# A helical minibinder on a bacterial NIPSNAP domain

The surface covered by the binder was formed by helices, loops and β-strands of a bacterial NIPSNAP domain-containing protein. Aromatic side chains lay there beside polar loop residues and an accessible stretch of strand backbone.

Target sequence: MLTERLTFRAKYGHGDELVALFKEMFASVAAQQGVVGARIYTDATGPMFSVINEMDFVDRAAYASAFSSENEMYAEPEFQAWFARMQAITESGERQLLNMEKLA

Starting binder, 86 residues: SSALEEAREEIAEIILEVYESDEDFRRIVDDDPDWKKKTINSLLKAAEEGNKQAFQELAFFHFVLSAGDKADEIMARFEKIYEKLQ

A model of the two together, with the target as the first chain:
Amino acid sequence: MLTERLTFRAKYGHGDELVALFKEMFASVAAQQGVVGARIYTDATGPMFSVINEMDFVDRAAYASAFSSENEMYAEPEFQAWFARMQAITESGERQLLNMEKLA
Amino acid sequence: SSALEEAREEIAEIILEVYESDEDFRRIVDDDPDWKKKTINSLLKAAEEGNKQAFQELAFFHFVLSAGDKADEIMARFEKIYEKLQ
């Protein structure tokens, strides 16, 4: 399984608002084919206003489909409005791709 | 047009820069042989249609999240590309 981790820094004082925006997005995208899990974290000890999203994909093909520039989501008015709100309160973001290792 | 060709070249330069600096981006691009063509065409289509939000979303999710310390610079370069095509 592949996990996409997006690490964001909200603008000062906007951490809770950014969490709420990502909860809206999670509710919208959780039913996508090949998505098998998702989580939102905030910092316990810093840096302040960190909001971390993890989304689990069954395999790399599922991720490649979701990452496609041809995904119609980019043209959807609801997604565009969400992106504008997120961008207004976000200072920075970065992506990591992680392999999920089986424990048992 | 000449503006479209310049924009295509500028996007290709950004792709190469991020490819050379970010391992996850390299993996994504290497896994899809059509990724470069599709992504350039999607960006240019959004700009030609005057869909600034779609253009900014594509730039953000495909490049800026992989840009590290150059995130603001790379976003500004995409914004310039968009404006030149108007």

The binder's fourth helix ran from the target's Tyr74, Phe79 and Phe83 toward its Leu6, Phe8 and Arg95. The third helix met the target loop around Ser69, and the second faced Arg60, Tyr63 and Leu97. All structures were computed, and every verdict on binding came from prediction, not measurement. Each mutant was compared with the template, the best design up to that point. Mutated positions always belong to the binder.

## K38R/E57I/L58I

K38R/E57I/L58I was predicted to improve binding and became the template. Ile57 touched the same target residues as the glutamate had (Tyr74, Phe79, Gln80 and Phe83), plausibly sparing the cost of placing a charge among aromatic rings. Arg38 added a hydrogen bond to target Ser68, while Ile58 kept the leucine's partners. Their separate contributions were unresolved.

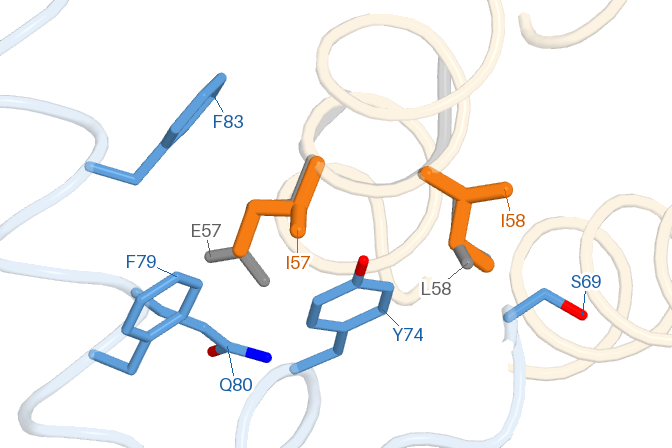
E57I and L58I beside target Ser69, Tyr74, Phe79, Gln80 and Phe83, with old side chains gray, new ones orange and target residues blue. Throughout, dashed lines are the polar contacts of just the one model drawn; the discussion ignores those that don't recur across predictions.

## I28M/Q56L/F60L

The calculation disfavored I28M/Q56L/F60L. Met28 preserved the isoleucine's contacts, and Leu56 settled against target Phe83. Binder Phe60, however, had spanned the target's Phe8, Phe83, Met86 and Gln87, whereas leucine reached only Phe83. That smaller footprint was a likely cost.

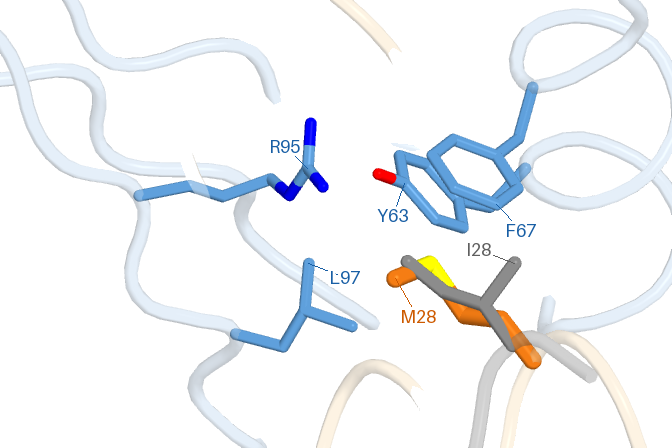
I28M with target Tyr63, Phe67, Arg95 and Leu97.

## T39Q/I57E

T39Q/I57E was expected to be a much weaker binder. Glu57 retained the isoleucine's neighbors but returned a carboxylate to largely nonpolar surroundings. Gln39 exchanged packing on target Ser69 for a hydrogen bond to Asn71, and binder Ser42 lost its bond to Ser69. Either mutation could have been responsible.

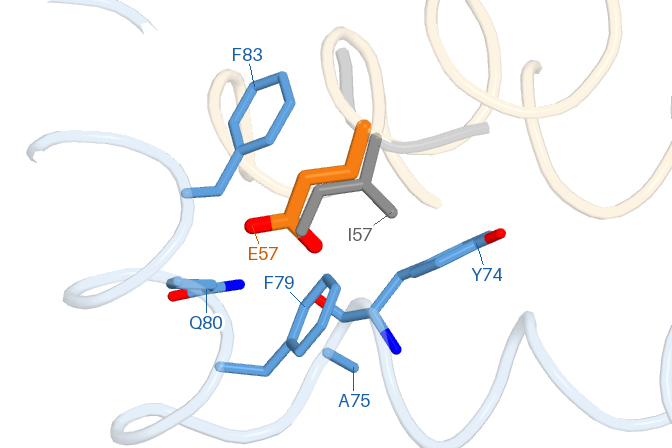
I57E among target Tyr74, Phe79, Gln80 and Phe83.

## R27K/N51H/Q56N

R27K/N51H/Q56N left predicted binding about the same, and the template was retained. Binder Arg27 had been near the like charge of target Arg60, which lysine only grazed. His51 lost a marginal contact with target Gln80, and position 56 remained at the fringe of Phe83. Little contact had been at stake.

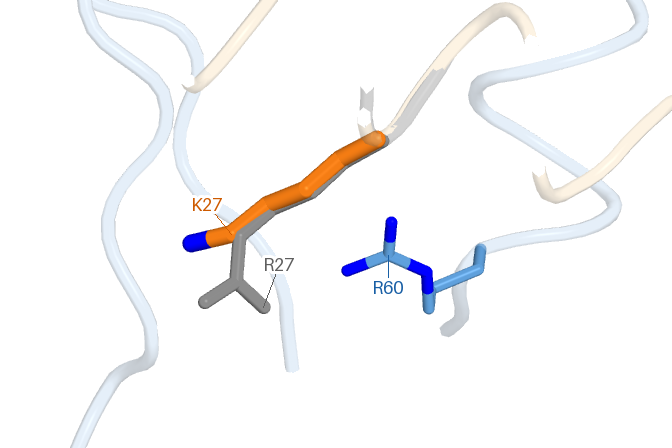
R27K near target Arg60.

## Q53L/I57F

Q53L/I57F was predicted to impair binding. Leu53 extended the glutamine's packing to target Ala84, but Phe57 lost touch with Gln80. Nearby, binder Phe61 parted from target Phe79 and Trp82, and binder His62 stopped packing against Tyr74. The added ring may have disturbed its neighbors' fit.

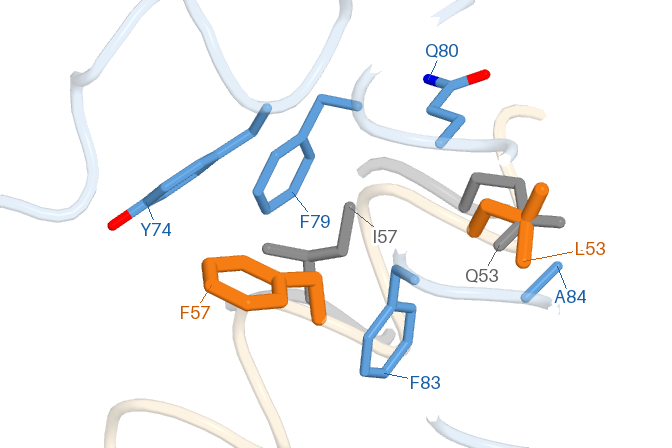
I57F and Q53L beside target Tyr74, Phe79, Gln80, Phe83 and Ala84.

## D24W/S66E

D24W/S66E was disfavored by the calculation. Glu66 replaced the serine's hydrogen bond to target Arg95 with a salt bridge. Trp24 still touched target Leu97, but gave up the aspartate's bond to that residue's backbone and its packing on Gln96. The new ion pair apparently did not offset the losses.

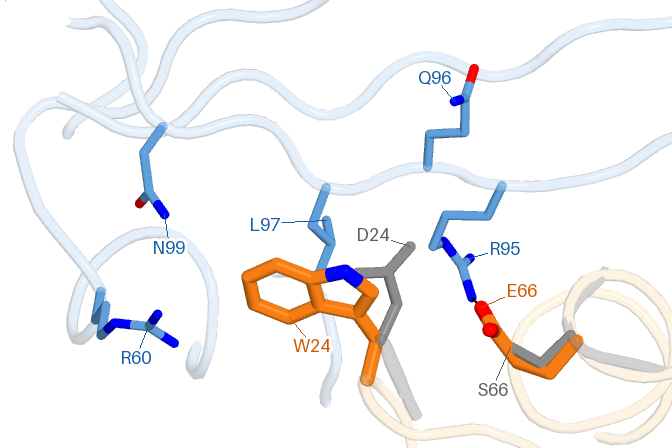
D24W and S66E with target Arg95, Gln96 and Leu97.

## R38T/F61A

For R38T/F61A, predicted binding fell sharply, and no reliable complex was obtained. In the template, Arg38 had engaged the target loop from Ser68 to Glu70, and Phe61 had nestled against the target's Phe79, Trp82 and Phe83. Removing the ring probably left a cavity, although the loop contacts may also have mattered.

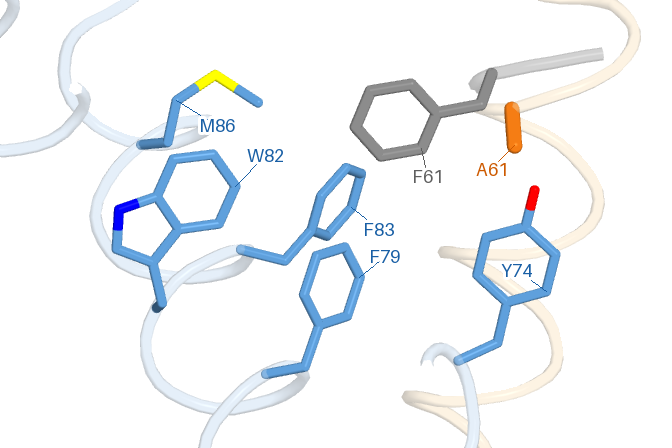
F61A with target Tyr74, Phe79, Trp82 and Phe83.

## A54T/L65F

A54T/L65F was expected to bind more weakly. Thr54 gained a hydrogen bond to target Gln80. Phe65 kept the leucine's packing on the target strands and added Glu94, but lost the main-chain hydrogen bond to Arg95. The bulkier side chain may have held the two backbones apart.

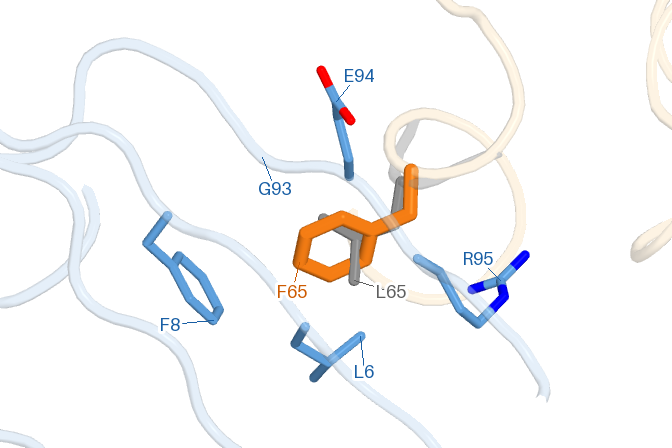
L65F against target Leu6, Phe8, Gly93, Glu94 and Arg95.

## D24E/S42E/L65M

The calculation strongly disfavored D24E/S42E/L65M. Glu24 no longer bonded to the backbone of target Leu97, and Met65 lost the main-chain bond to Arg95. Glu42 hydrogen-bonded to target Ser69 but lacked the serine's packing. Releasing both links to the strand could explain much of the decline.

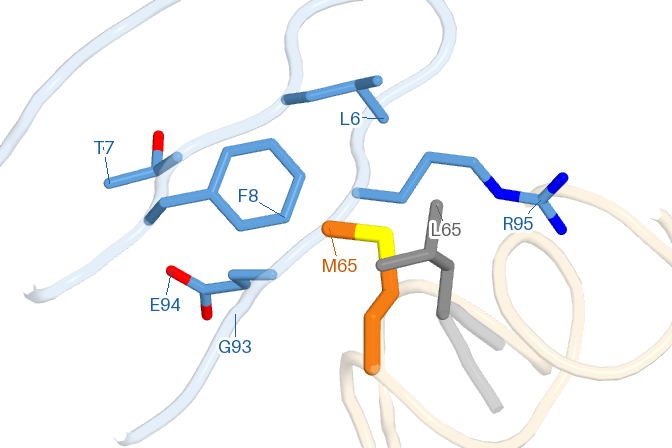
L65M against target Leu6, Phe8, Gly93, Glu94 and Arg95.

## N51D/A54K

N51D/A54K was favored by the calculation and became the new template, retaining K38R/E57I/L58I. Both positions had previously only brushed the target. Asp51 now hydrogen-bonded to target Gln80, and Lys54 lay against Tyr74, as lysine's long aliphatic stem allows. These gains at the rim seemingly outweighed some packing lost elsewhere, including that of binder Trp35 on target Phe67.

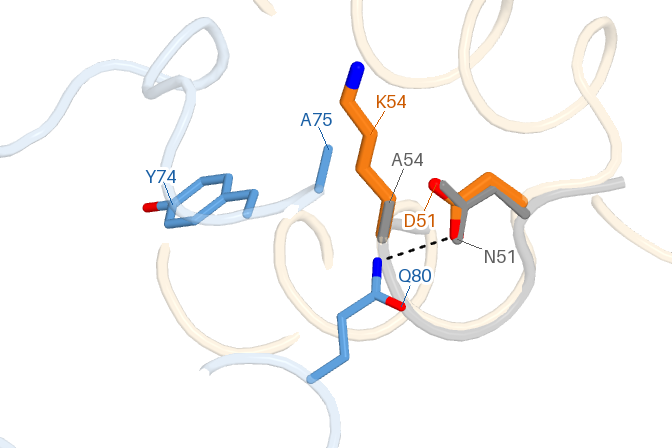
A54K and N51D near target Tyr74, Ala75 and Gln80.

## F60A/H62T

F60A/H62T was predicted to weaken binding. Of the phenylalanine's partners, Ala60 kept only target Phe83. His62 had fitted against the target's Phe67, Ser68 and Ser69 while packing on and hydrogen-bonding to Tyr74, whereas threonine merely skimmed Phe67 and Arg95. Both replacements were probably too short.

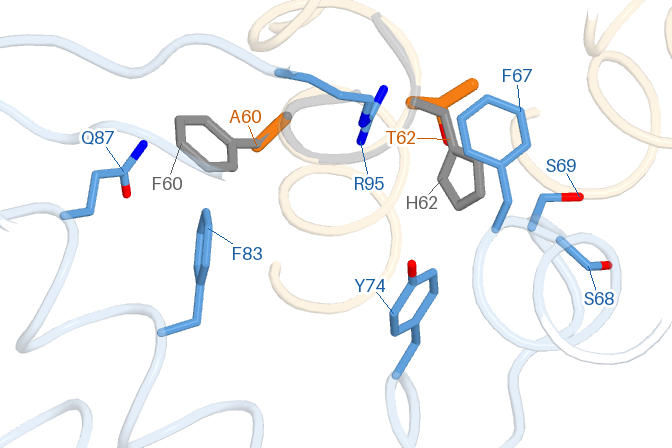
H62T and F60A with target Phe67, Ser69, Tyr74, Phe83 and Gln87.

## D24F/Q53Y/F60N

A far weaker binder was expected from D24F/Q53Y/F60N. Phe24 spread over the target's Tyr63, Phe67, Arg95 and Leu97, and Tyr53 reached Ala84, but the original hydrogen bonds to the backbones of Leu97 and Gln80 disappeared. Asn60 touched only target Phe83. Extra aromatic contact seemed a poor exchange for these bonds and the Phe60 ring.

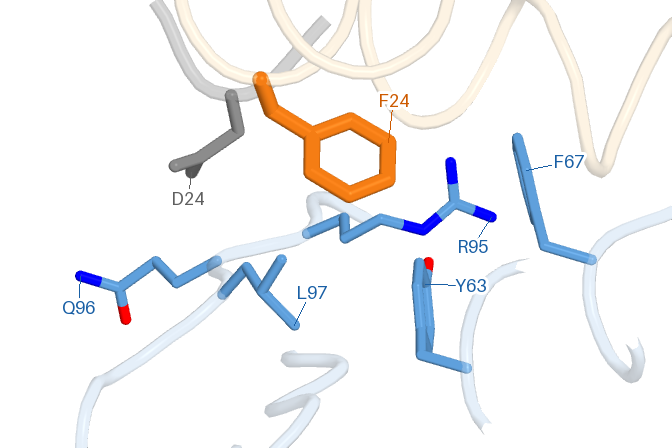
D24F beside target Tyr63, Phe67, Arg95 and Leu97.

## F61W/L65T

F61W/L65T was predicted to impair binding. Trp61 gained target Phe67 and Met86 but lost Phe79. Thr65 kept the main-chain bond to target Arg95 and added another hydrogen bond, yet gave up the leucine's packing on Leu6, Phe8, Gly93 and Glu94. The backbone link may therefore have needed nonpolar packing alongside it.

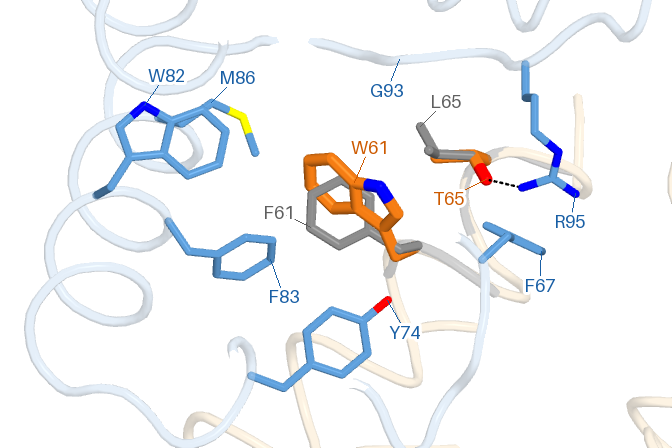
F61W and L65T with target Phe67, Trp82, Phe83, Met86 and Arg95.

## I28Y/I57V/S66A

I28Y/I57V/S66A was heavily disfavored by the calculation. Tyr28 traded target Leu97 for Ala64, the shorter Val57 no longer reached Gln80, and Ala66 lacked the hydroxyl that had bonded to Arg95. Modest losses at separate sites may have added up.

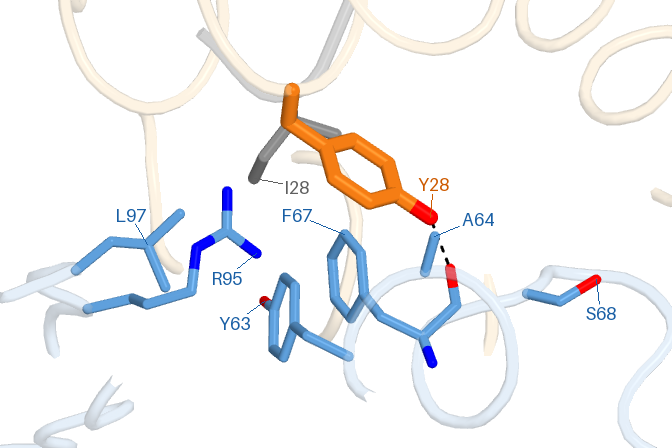
I28Y with target Tyr63, Ala64, Phe67 and Leu97.

## R38E/I57Y/L65I

R38E/I57Y/L65I was expected to bind far more weakly. Arg38 had rested against target Glu70, whereas Glu38 hardly met the loop, perhaps through charge repulsion. Tyr57 added hydrogen bonds to the backbone of target Tyr74 and Ala75, but binder Asp51 lost its bond to Gln80. Ile65 kept the main-chain link while swapping target Phe8 for Arg95 as a packing partner.

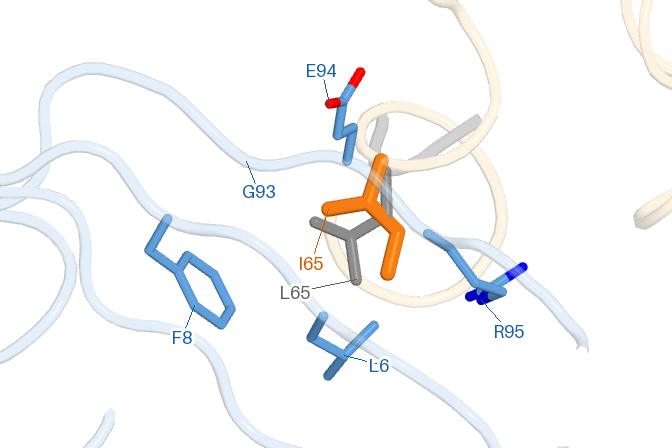
L65I against target Leu6, Phe8, Gly93, Glu94 and Arg95.

## I57K/F61A/L65N

I57K/F61A/L65N was predicted to impair binding severely and gave no trustworthy bound structure. Ile57 and Phe61 had covered the target's aromatic cluster, and Leu65 its strands. Replacing them with a charge, a methyl group and an amide presumably dismantled much of the hydrophobic face.

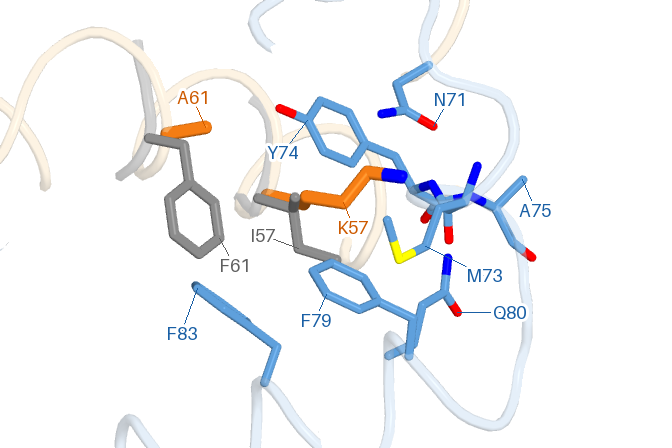
F61A and I57K laid onto the template's pose, near target Tyr74, Phe79, Gln80 and Phe83.

## I58L/H62V

The calculation went against I58L/H62V. Leu58 added target Ser69 to its contact with Tyr74, but Val62 retained only Phe67 of the histidine's partners and could not hydrogen-bond to Tyr74. As with threonine, a short branched side chain seemed unable to stand in for imidazole.

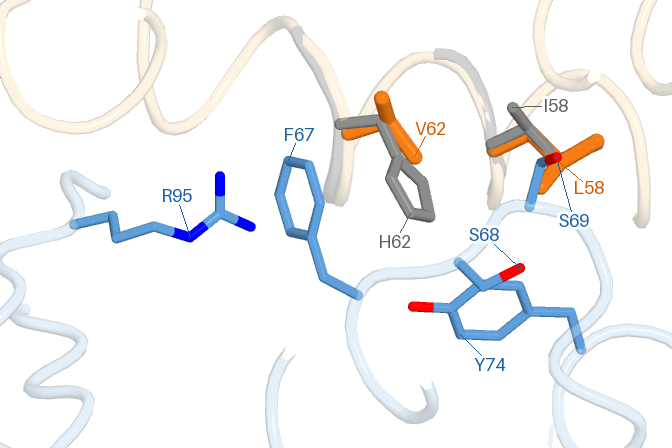
H62V and I58L beside target Phe67, Ser68, Ser69 and Tyr74.

## D51N/I57Q

D51N/I57Q was expected to be a weaker binder. Asn51 lost the hydrogen bond to target Gln80. Gln57 touched the same residues as isoleucine, but set a polar amide among aromatic rings, suggesting that the character of this contact mattered even without a charge.

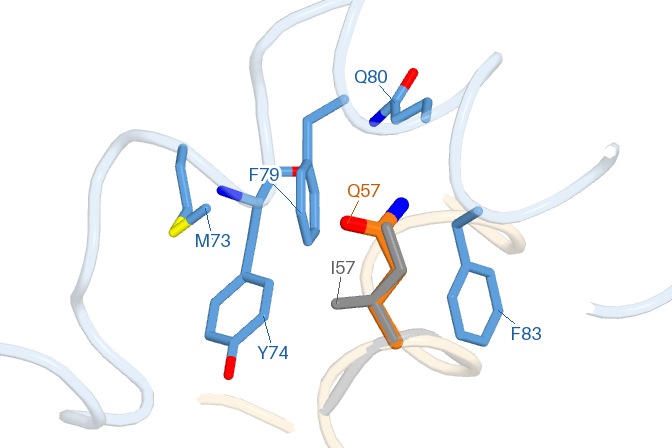
I57Q among target Tyr74, Phe79, Gln80 and Phe83.

## What the target wants from a binder

The best design carried K38R/N51D/A54K/E57I/L58I. Its modelled interface was confident, and it was predicted to bind far better than the starting design.

Final binder: SSALEEAREEIAEIILEVYESDEDFRRIVDDDPDWKKRTINSLLKAAEEGDKQKFQIIAFFHFVLSAGDKADEIMARFEKIYEKLQ

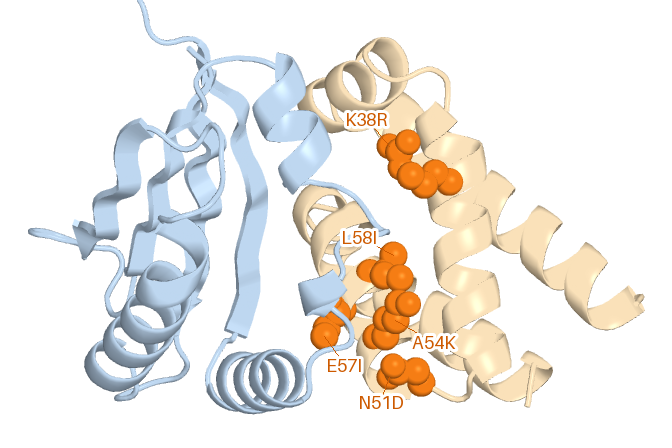
The final complex, with the target pale blue, the binder pale orange and side chains that differ from the start as orange spheres.

Because mutations were made in groups, preferences at single positions remained inferences. The predictions favored a closely fitted nonpolar face on the binder's fourth helix. Isoleucine at 57 and phenylalanine at 61 covered the target's aromatic cluster around Phe79 and Phe83, while phenylalanine at 60 bridged target Phe8, Phe83 and Met86. Leucine at 65 combined strand packing with a main-chain bond to target Arg95, and histidine at 62 offered target Tyr74 both a ring and a hydrogen bond.

Around this core, the calculation favored designs with binder Ile28 against target Phe67 and Leu97, and with polar partners at the rim. Binder Asp24 bonded to the target's Leu97 backbone, Ser42 to Ser69, Ser66 to Arg95, and Asp51 and Gln53 to Gln80. Binder Arg38 lay against target Glu70, and Lys54 against Tyr74.

The predictions argued against charged or polar groups at binder position 57, smaller side chains at 60, 61 and 62, and an acid at 38. Added bulk was no remedy, since mutants with new aromatic rings at 24, 28, 53, 57 or 65 were all disfavored.